The target was a bacterial DUF6883 domain-containing protein.

Target sequence: MKLPNPNLTVIDESKLTGYCLNMSHSDGRNKARVFQAALGLTQDNAEELRAALLQAVEAYEAIPAKRNRYGQKYVIDFPLERSLQVAIVHSVWIVRDDETFPRLVTCYVL

Starting minibinder: NRERRRLRRIIKQLIKMLARAGASEREIKAFRAELERVAGSERELRRFIRALLRSLRRAARNQ

This is the structural model for those sequences.
Amino acid sequence: MKLPNPNLTVIDESKLTGYCLNMSHSDGRNKARVFQAALGLTQDNAEELRAALLQAVEAYEAIPAKRNRYGQKYVIDFPLERSLQVAIVHSVWIVRDDETFPRLVTCYVL
Amino acid sequence: NRERRRLRRIIKQLIKMLARAGASEREIKAFRAELERVAGSERELRRFIRALLRSLRRAARNQ
């Protein structure tokens, strides 16, 4: 299945620059290092990751994951090519019970 | 070789994605057989990745 309302997907920029690609974040810095090493993605080119995520929600199947107290979660794994590099990106999304559109929870390179 | 292991892991993930996208069991068997055939060559593993990526992009356009 696809994400519900994939054209209405929300990605908070601070999720990418403040966490997923933040080499200084106490919990996220290892994921950020892998994004840089595998694909050359950093805070400075976060817009490329954002665009890839938005394309992925339109193109690839979403697998329902465990709910949390806020709503239904979904996983999308997708290939991302950049220059001569390729990696599989794992992305987690939520549709909150009081909303109708998906929000990015996290993403990282597998 | 660590790089060959990484490339094989990517291929296994791509085959799984193609299965979800509707590849037949015959096609999946053929993909797995090709992985075993090329497993020892980084160049051939990368070429196989490119072919799988093309197939996945075609499947994505048709959905």
């Amino acid at each position: 299945m696809k994400l519900p309302n994939p054209n209405l997907t929300v990605i908070d920029e601070s999720k990418l620059t403040g966490y997923c690609l933040n080499m200084s974040h106490s919990d996220g810095r290892n994921k950020a290092r892998v994004f840089q090493a595998a694909l050359g993605l950093t805070q400075d080119n976060a817009e490329e990751l954002r665009a890839a995520l938005l394309q992925a929600v339109e193109a690839y199947e979403a697998i329902p994951a465990k709910r949390n107290r806020y709503g239904q979660k979904y996983v999308i794994d997708f290939p991302l090519e950049r220059s001569l590099q390729v990696a599989i990106v794992h992305s987690v999304w939520i549709v909150r019970d009081d909303e109708t559109f998906p929000r990015l929870v996290t993403c990282y390179v597998l | 070789n660590r790089e060959r292991r990484r490339l094989r892991r990517i291929i296994k993930q791509l085959i799984k994605m193609l299965a979800r996208a509707g590849a037949s069991e015959r096609e999946i068997k053929a993909f797995r057989a090709e992985l075993e055939r090329v497993a020892g060559s980084e160049r051939e593993l990368r070429r196989f990745i490119r072919a799988l990526l093309r197939s996945l992009r075609r499947a994505a356009r048709n959905q």

Every structure here was predicted, and every verdict on binding was computed from those structures rather than measured.

The first round made two mutations in the binder's first helix, R9→K/Q13→N. R9 had no steady partner, while Q13 rested against the target's I88. The outcome was a predicted gain in binding, and this design became the incumbent, the one to build on. N13 stayed against I88, and K9 just reached the target's L110. Slightly shorter side chains may have fitted better, but neither mutation could be credited alone.

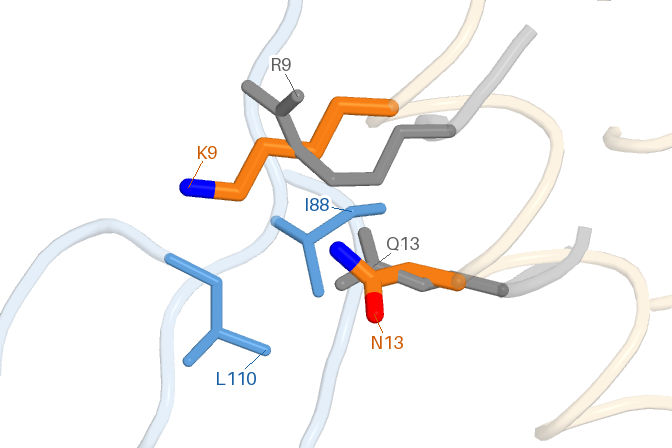
R9→K/Q13→N near target I88 and L110, with old side chains in gray, new ones in orange and target residues in blue. In every panel, a dashed line is a polar contact in that particular model; some don't hold up in repeat predictions, and the text doesn't count them.

Next came I10→Q, at an isoleucine that lay against the target's V86 and I88. This variant was predicted to be a far weaker binder than the incumbent and was dropped. It could not be placed reliably on the target. Presumably a polar amide was a poor partner for those two hydrophobic strand residues.

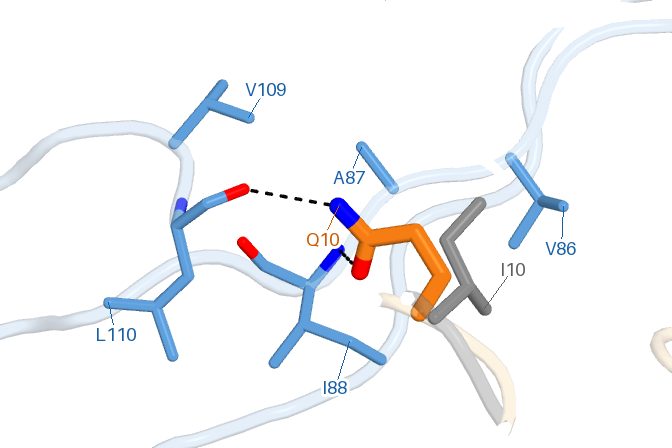
I10→Q with target V86, A87, I88, V109 and L110.

Round three tried L53→V in the binder's third helix, where leucine met the target's P79 and E81. The prediction flagged a large loss of affinity, so L53 stayed. No trustworthy pose emerged. Valine is shorter and less comfortable in a helix, and either property could have mattered.

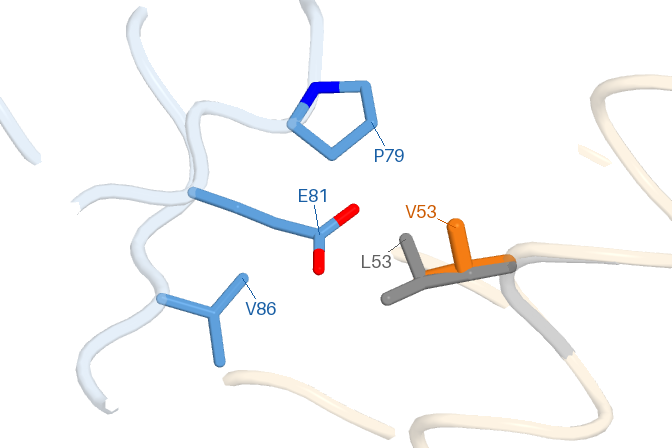
L53→V laid onto the earlier design's pose, beside target P79, E81 and V86.

Round four combined K9→F/I49→V, at residues that only grazed the target's L110 and V86, respectively. The pair destabilized the modelled complex and was discarded. The binder sat differently, with F9 against the target's E61 and I63, and V49 against its P79. The new ring may have encouraged a less favorable arrangement, though the valine could also have contributed.

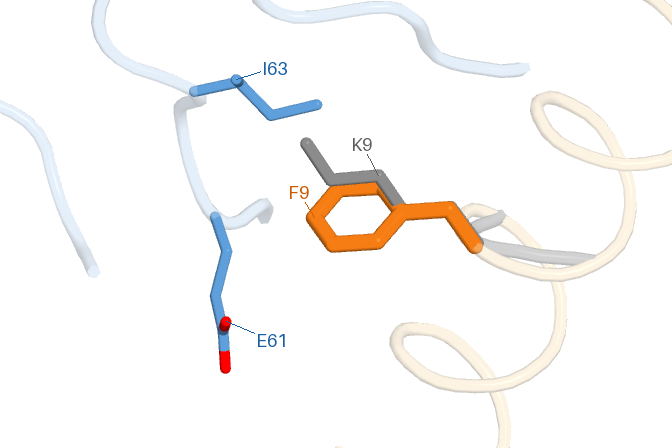
K9→F near target E61 and I63, with the old binder laid onto the new pose.

K9→Y then changed only the lysine that brushed the target's L110. The result was a large predicted loss of binding, and K9 remained. With no dependable pose, the cause was unclear, but both designs with a ring at this position had now fared worse.

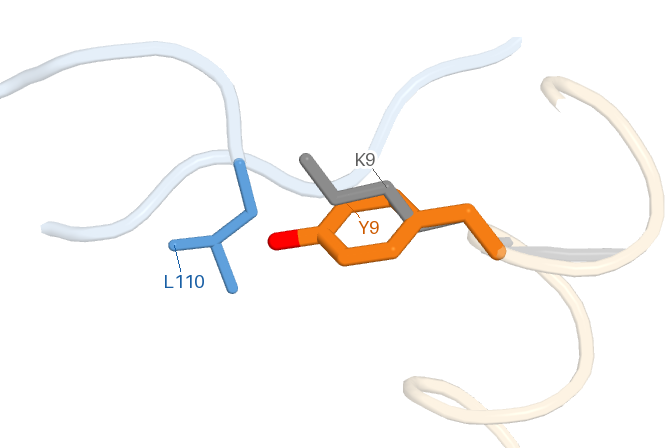
K9→Y laid onto the earlier design's pose, beside target L110.

Round six made A60→V near the end of the binder's third helix, where alanine skimmed the target's A59. The variant was a stronger binder in the prediction and became the incumbent. Its V60 settled against the target's Y60, and its K9 made firmer contact with the target's L110. The added methyl groups probably gave the tyrosine ring more nonpolar surface to rest on.

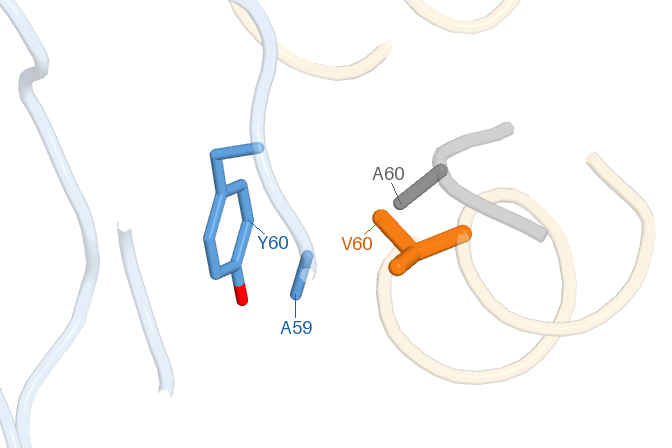
Binder mutation A60→V with target A59 and Y60.

In round seven, the mutations were N1→S/M17→Y. The binder's N1 had no lasting contact, whereas M17 spanned the target's D77, F78, P79 and I88. The calculation signalled little change in affinity, and the incumbent stood. S1 remained free, while Y17, in a different binding pose, met the target's P79 and E81 and hydrogen-bonded to the latter. One set of contacts had apparently been traded for a comparable one.

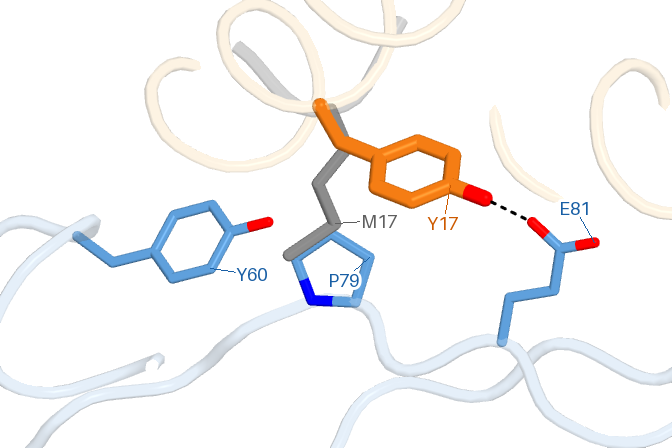
M17→Y near target Y60, P79 and E81, with the old binder laid onto the new pose.

Round eight brought L35→T, at a residue of the binder's second helix with no steady target contact. It stabilized the predicted complex and was carried forward. T35 had no steady partner either, so the contacts did not explain the gain.

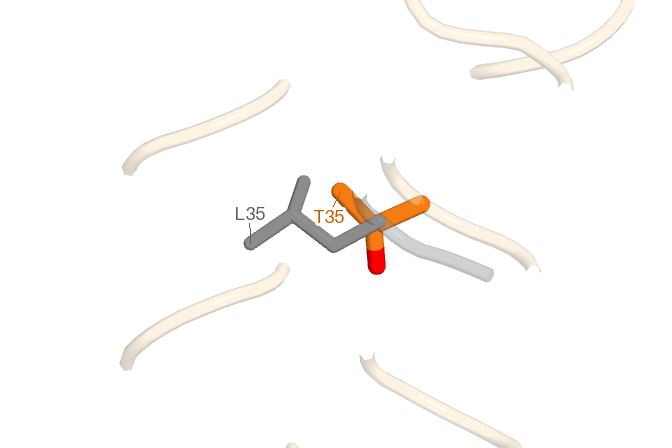
L35→T, with no target residue close enough to be drawn.

Then came V60→Y, at the binder valine that lay against the target's A59 and Y60. The outcome was a loss in computed binding, so valine stayed. The new tyrosine still met the target's Y60 but no longer its A59. A large ring may simply have fitted this spot less well than a compact aliphatic group.

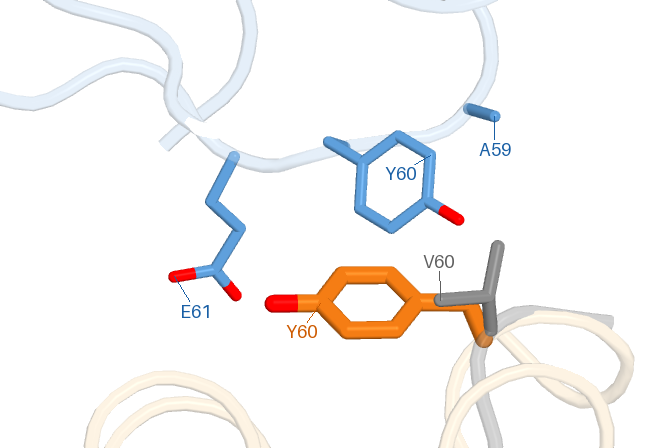
Binder mutation V60→Y with target A59, Y60 and E61.

Round ten paired N13→V/R57→Y. N13 leaned on the target's I88, and R57 formed a salt bridge with its E81. The variant was predicted to bind about as well as the incumbent and was not adopted. V13 kept the I88 contact, and Y57 lay against E81 and hydrogen-bonded to it. Elsewhere, the binder's R6 gained a hydrogen bond to the backbone of target V86, while its M17 lost I88. The salt bridge seemed replaceable, at least alongside these other changes.

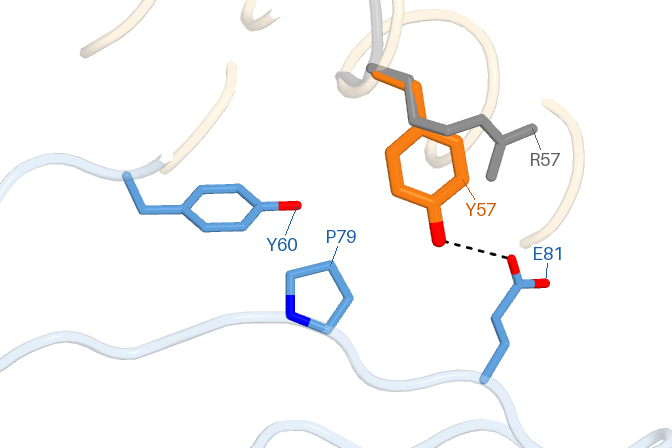
R57→Y with target Y60, P79 and E81.

Round eleven tried L14→F, where the binder's leucine touched the target's P79 and I88. The prediction pointed to a steep fall in affinity, and L14 was retained. F14 reached both residues and the target's V86 as well, but the binder shifted and its I10 came off I88. The ring probably needed more room than this site offered, gaining contact at a neighbor's expense.

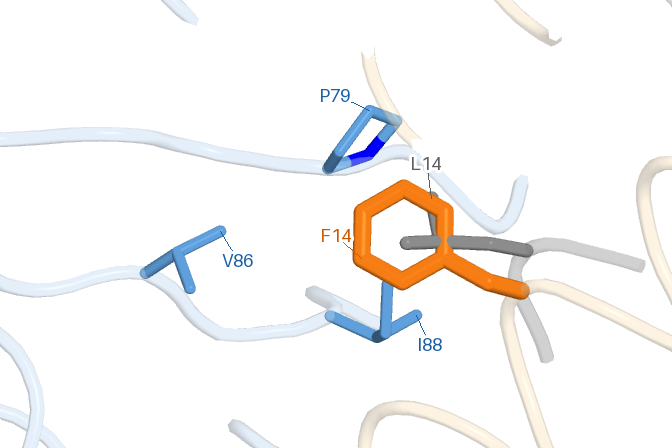
L14→F with target P79, V86 and I88.

I10→V followed, shortening the binder residue that covered the target's V86 and I88. It left the modelled complex about as stable as before, so the incumbent held. V10 kept only I88, but V86 gained a contact from the binder's I49 and a backbone hydrogen bond from its R6. The binder's V60 also lost the target's A59. Set beside the glutamine result, this suggested that hydrophobic character mattered more here than exact size.

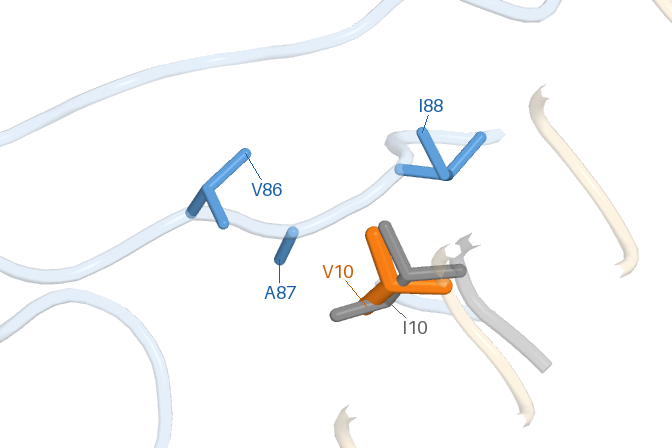
I10→V with target V86, A87 and I88.

Round thirteen made I49→F, at a third-helix residue in faint contact with the target's V86. The result was a large loss of predicted binding, and the mutation was set aside. F49 only grazed the target's I88. The pose shifted, pulling the binder's I10 off V86 and I88, and its L53 off the target's E81. Added bulk had likely pried more useful contacts apart.

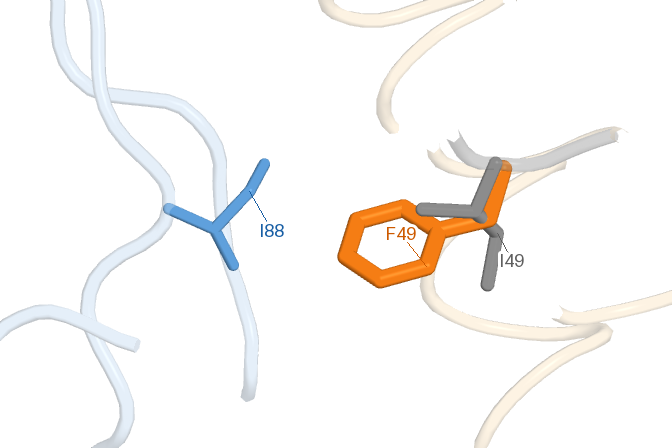
I49→F near target I88, with the old binder laid onto the new pose.

Next was R6→G/R57→E. R6 lightly touched the target's V86, and R57 was paired with its E81. This variant was expected to bind more weakly than the incumbent and was not kept. G6 had no steady contact, and E57 put a negative charge close to E81. Repulsion was a plausible cause, although glycine could also have loosened the first helix.

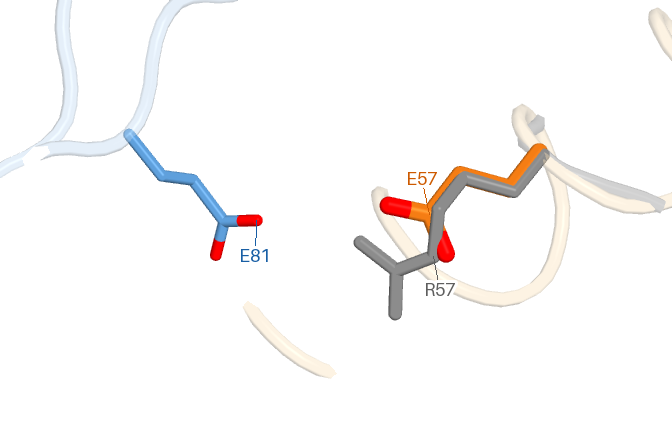
R57→E with target E81.

Round fifteen tested L14→I, again at the leucine against the target's P79 and I88. The prediction indicated no real change in affinity, and leucine stayed. I14 kept just a light touch on I88. Judging from this and the phenylalanine, the position seemed to tolerate reduced contact better than extra bulk.

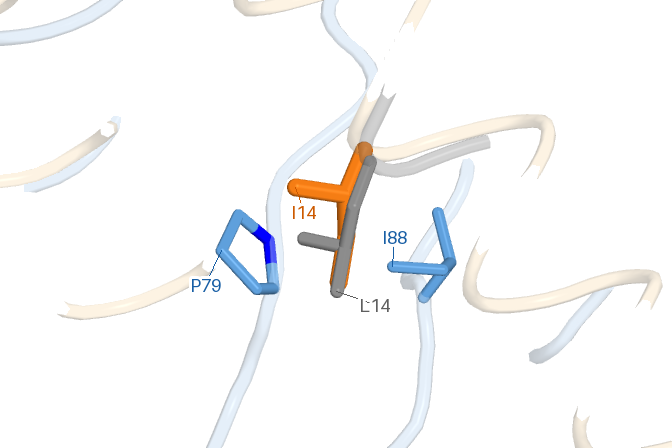
L14→I with target P79 and I88.

In round sixteen came L56→Y/V60→L. The binder's L56 sat against the target's Y60 and P79, and its V60 against the target's A59 and Y60. The pair left the computed stability of the complex essentially unchanged and was not carried forward. Y56 kept both partners, L60 kept only the tyrosine, and the binder's M17 lost the target's D77. This end of the helix apparently had room for these larger residues but gained nothing from the combination.

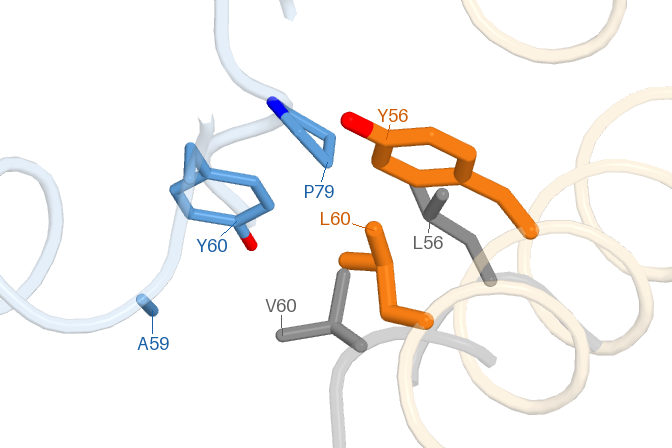
Binder mutations L56→Y/V60→L with target A59, Y60 and P79.

Round seventeen made K16→R/M17→L. K16 had no steady partner, while M17 lay across the target's D77, F78 and I88. The outcome was a gain in predicted binding, giving a new incumbent. R16 formed a salt bridge with D77, and L17 kept D77 and F78 while giving up I88. The new charge pair was an appealing explanation, but its effect could not be separated from that of the leucine.

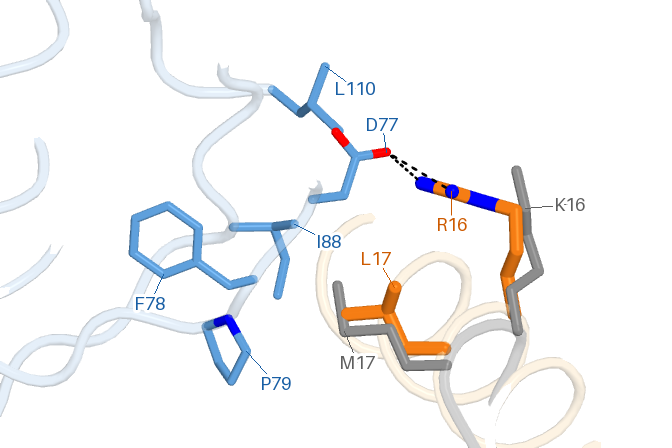
K16→R/M17→L with target D77, F78, P79, I88 and L110.

That design was the best overall. It carried R9→K/Q13→N/K16→R/M17→L/L35→T/A60→V and was predicted to bind far better than the start, with a confidently modelled interface.

Final sequence: NRERRRLRKIIKNLIRLLARAGASEREIKAFRAETERVAGSERELRRFIRALLRSLRRAVRNQ

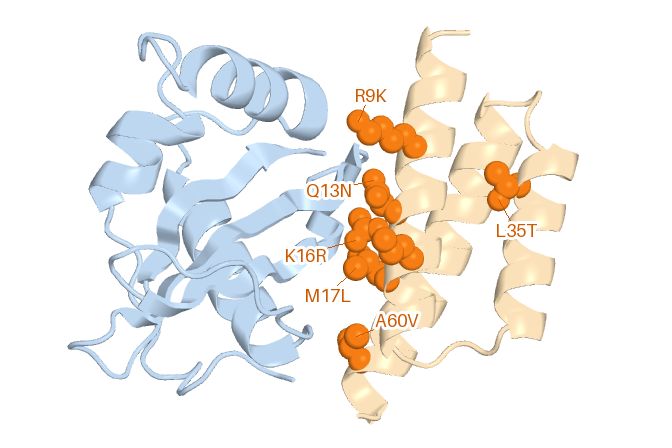
The whole final complex, with the target in pale blue, the binder in pale orange and side chains that differ from the start as orange spheres.

So what did this target want from a binder? The predictions favored two helices laying medium-sized aliphatic side chains over the target's strand residues P79, V86 and I88. The binder's I10, L14 and L53 supplied that core, with valine tolerated at 10 and isoleucine at 14. Beside it, the binder's L17 covered the target's D77 and F78, and its L56 and V60 met the target's Y60. At binder position 60, valine did better than either alanine or tyrosine.

Around that core, the favored design placed positive charges opposite the target's acids, R16 with D77 and R57 with E81, although a hydrogen-bonding tyrosine at 57 was tolerated in one double mutant. The binder's K9, N13 and R20 rested on the target's L110, I88 and I63, respectively.

The predictions argued against polar glutamine at binder position 10, valine at 53, and aromatic rings at 9, 14, 49 and 60. Less certainly, since they were tried only together, they also argued against glycine at 6 and a negative charge at 57.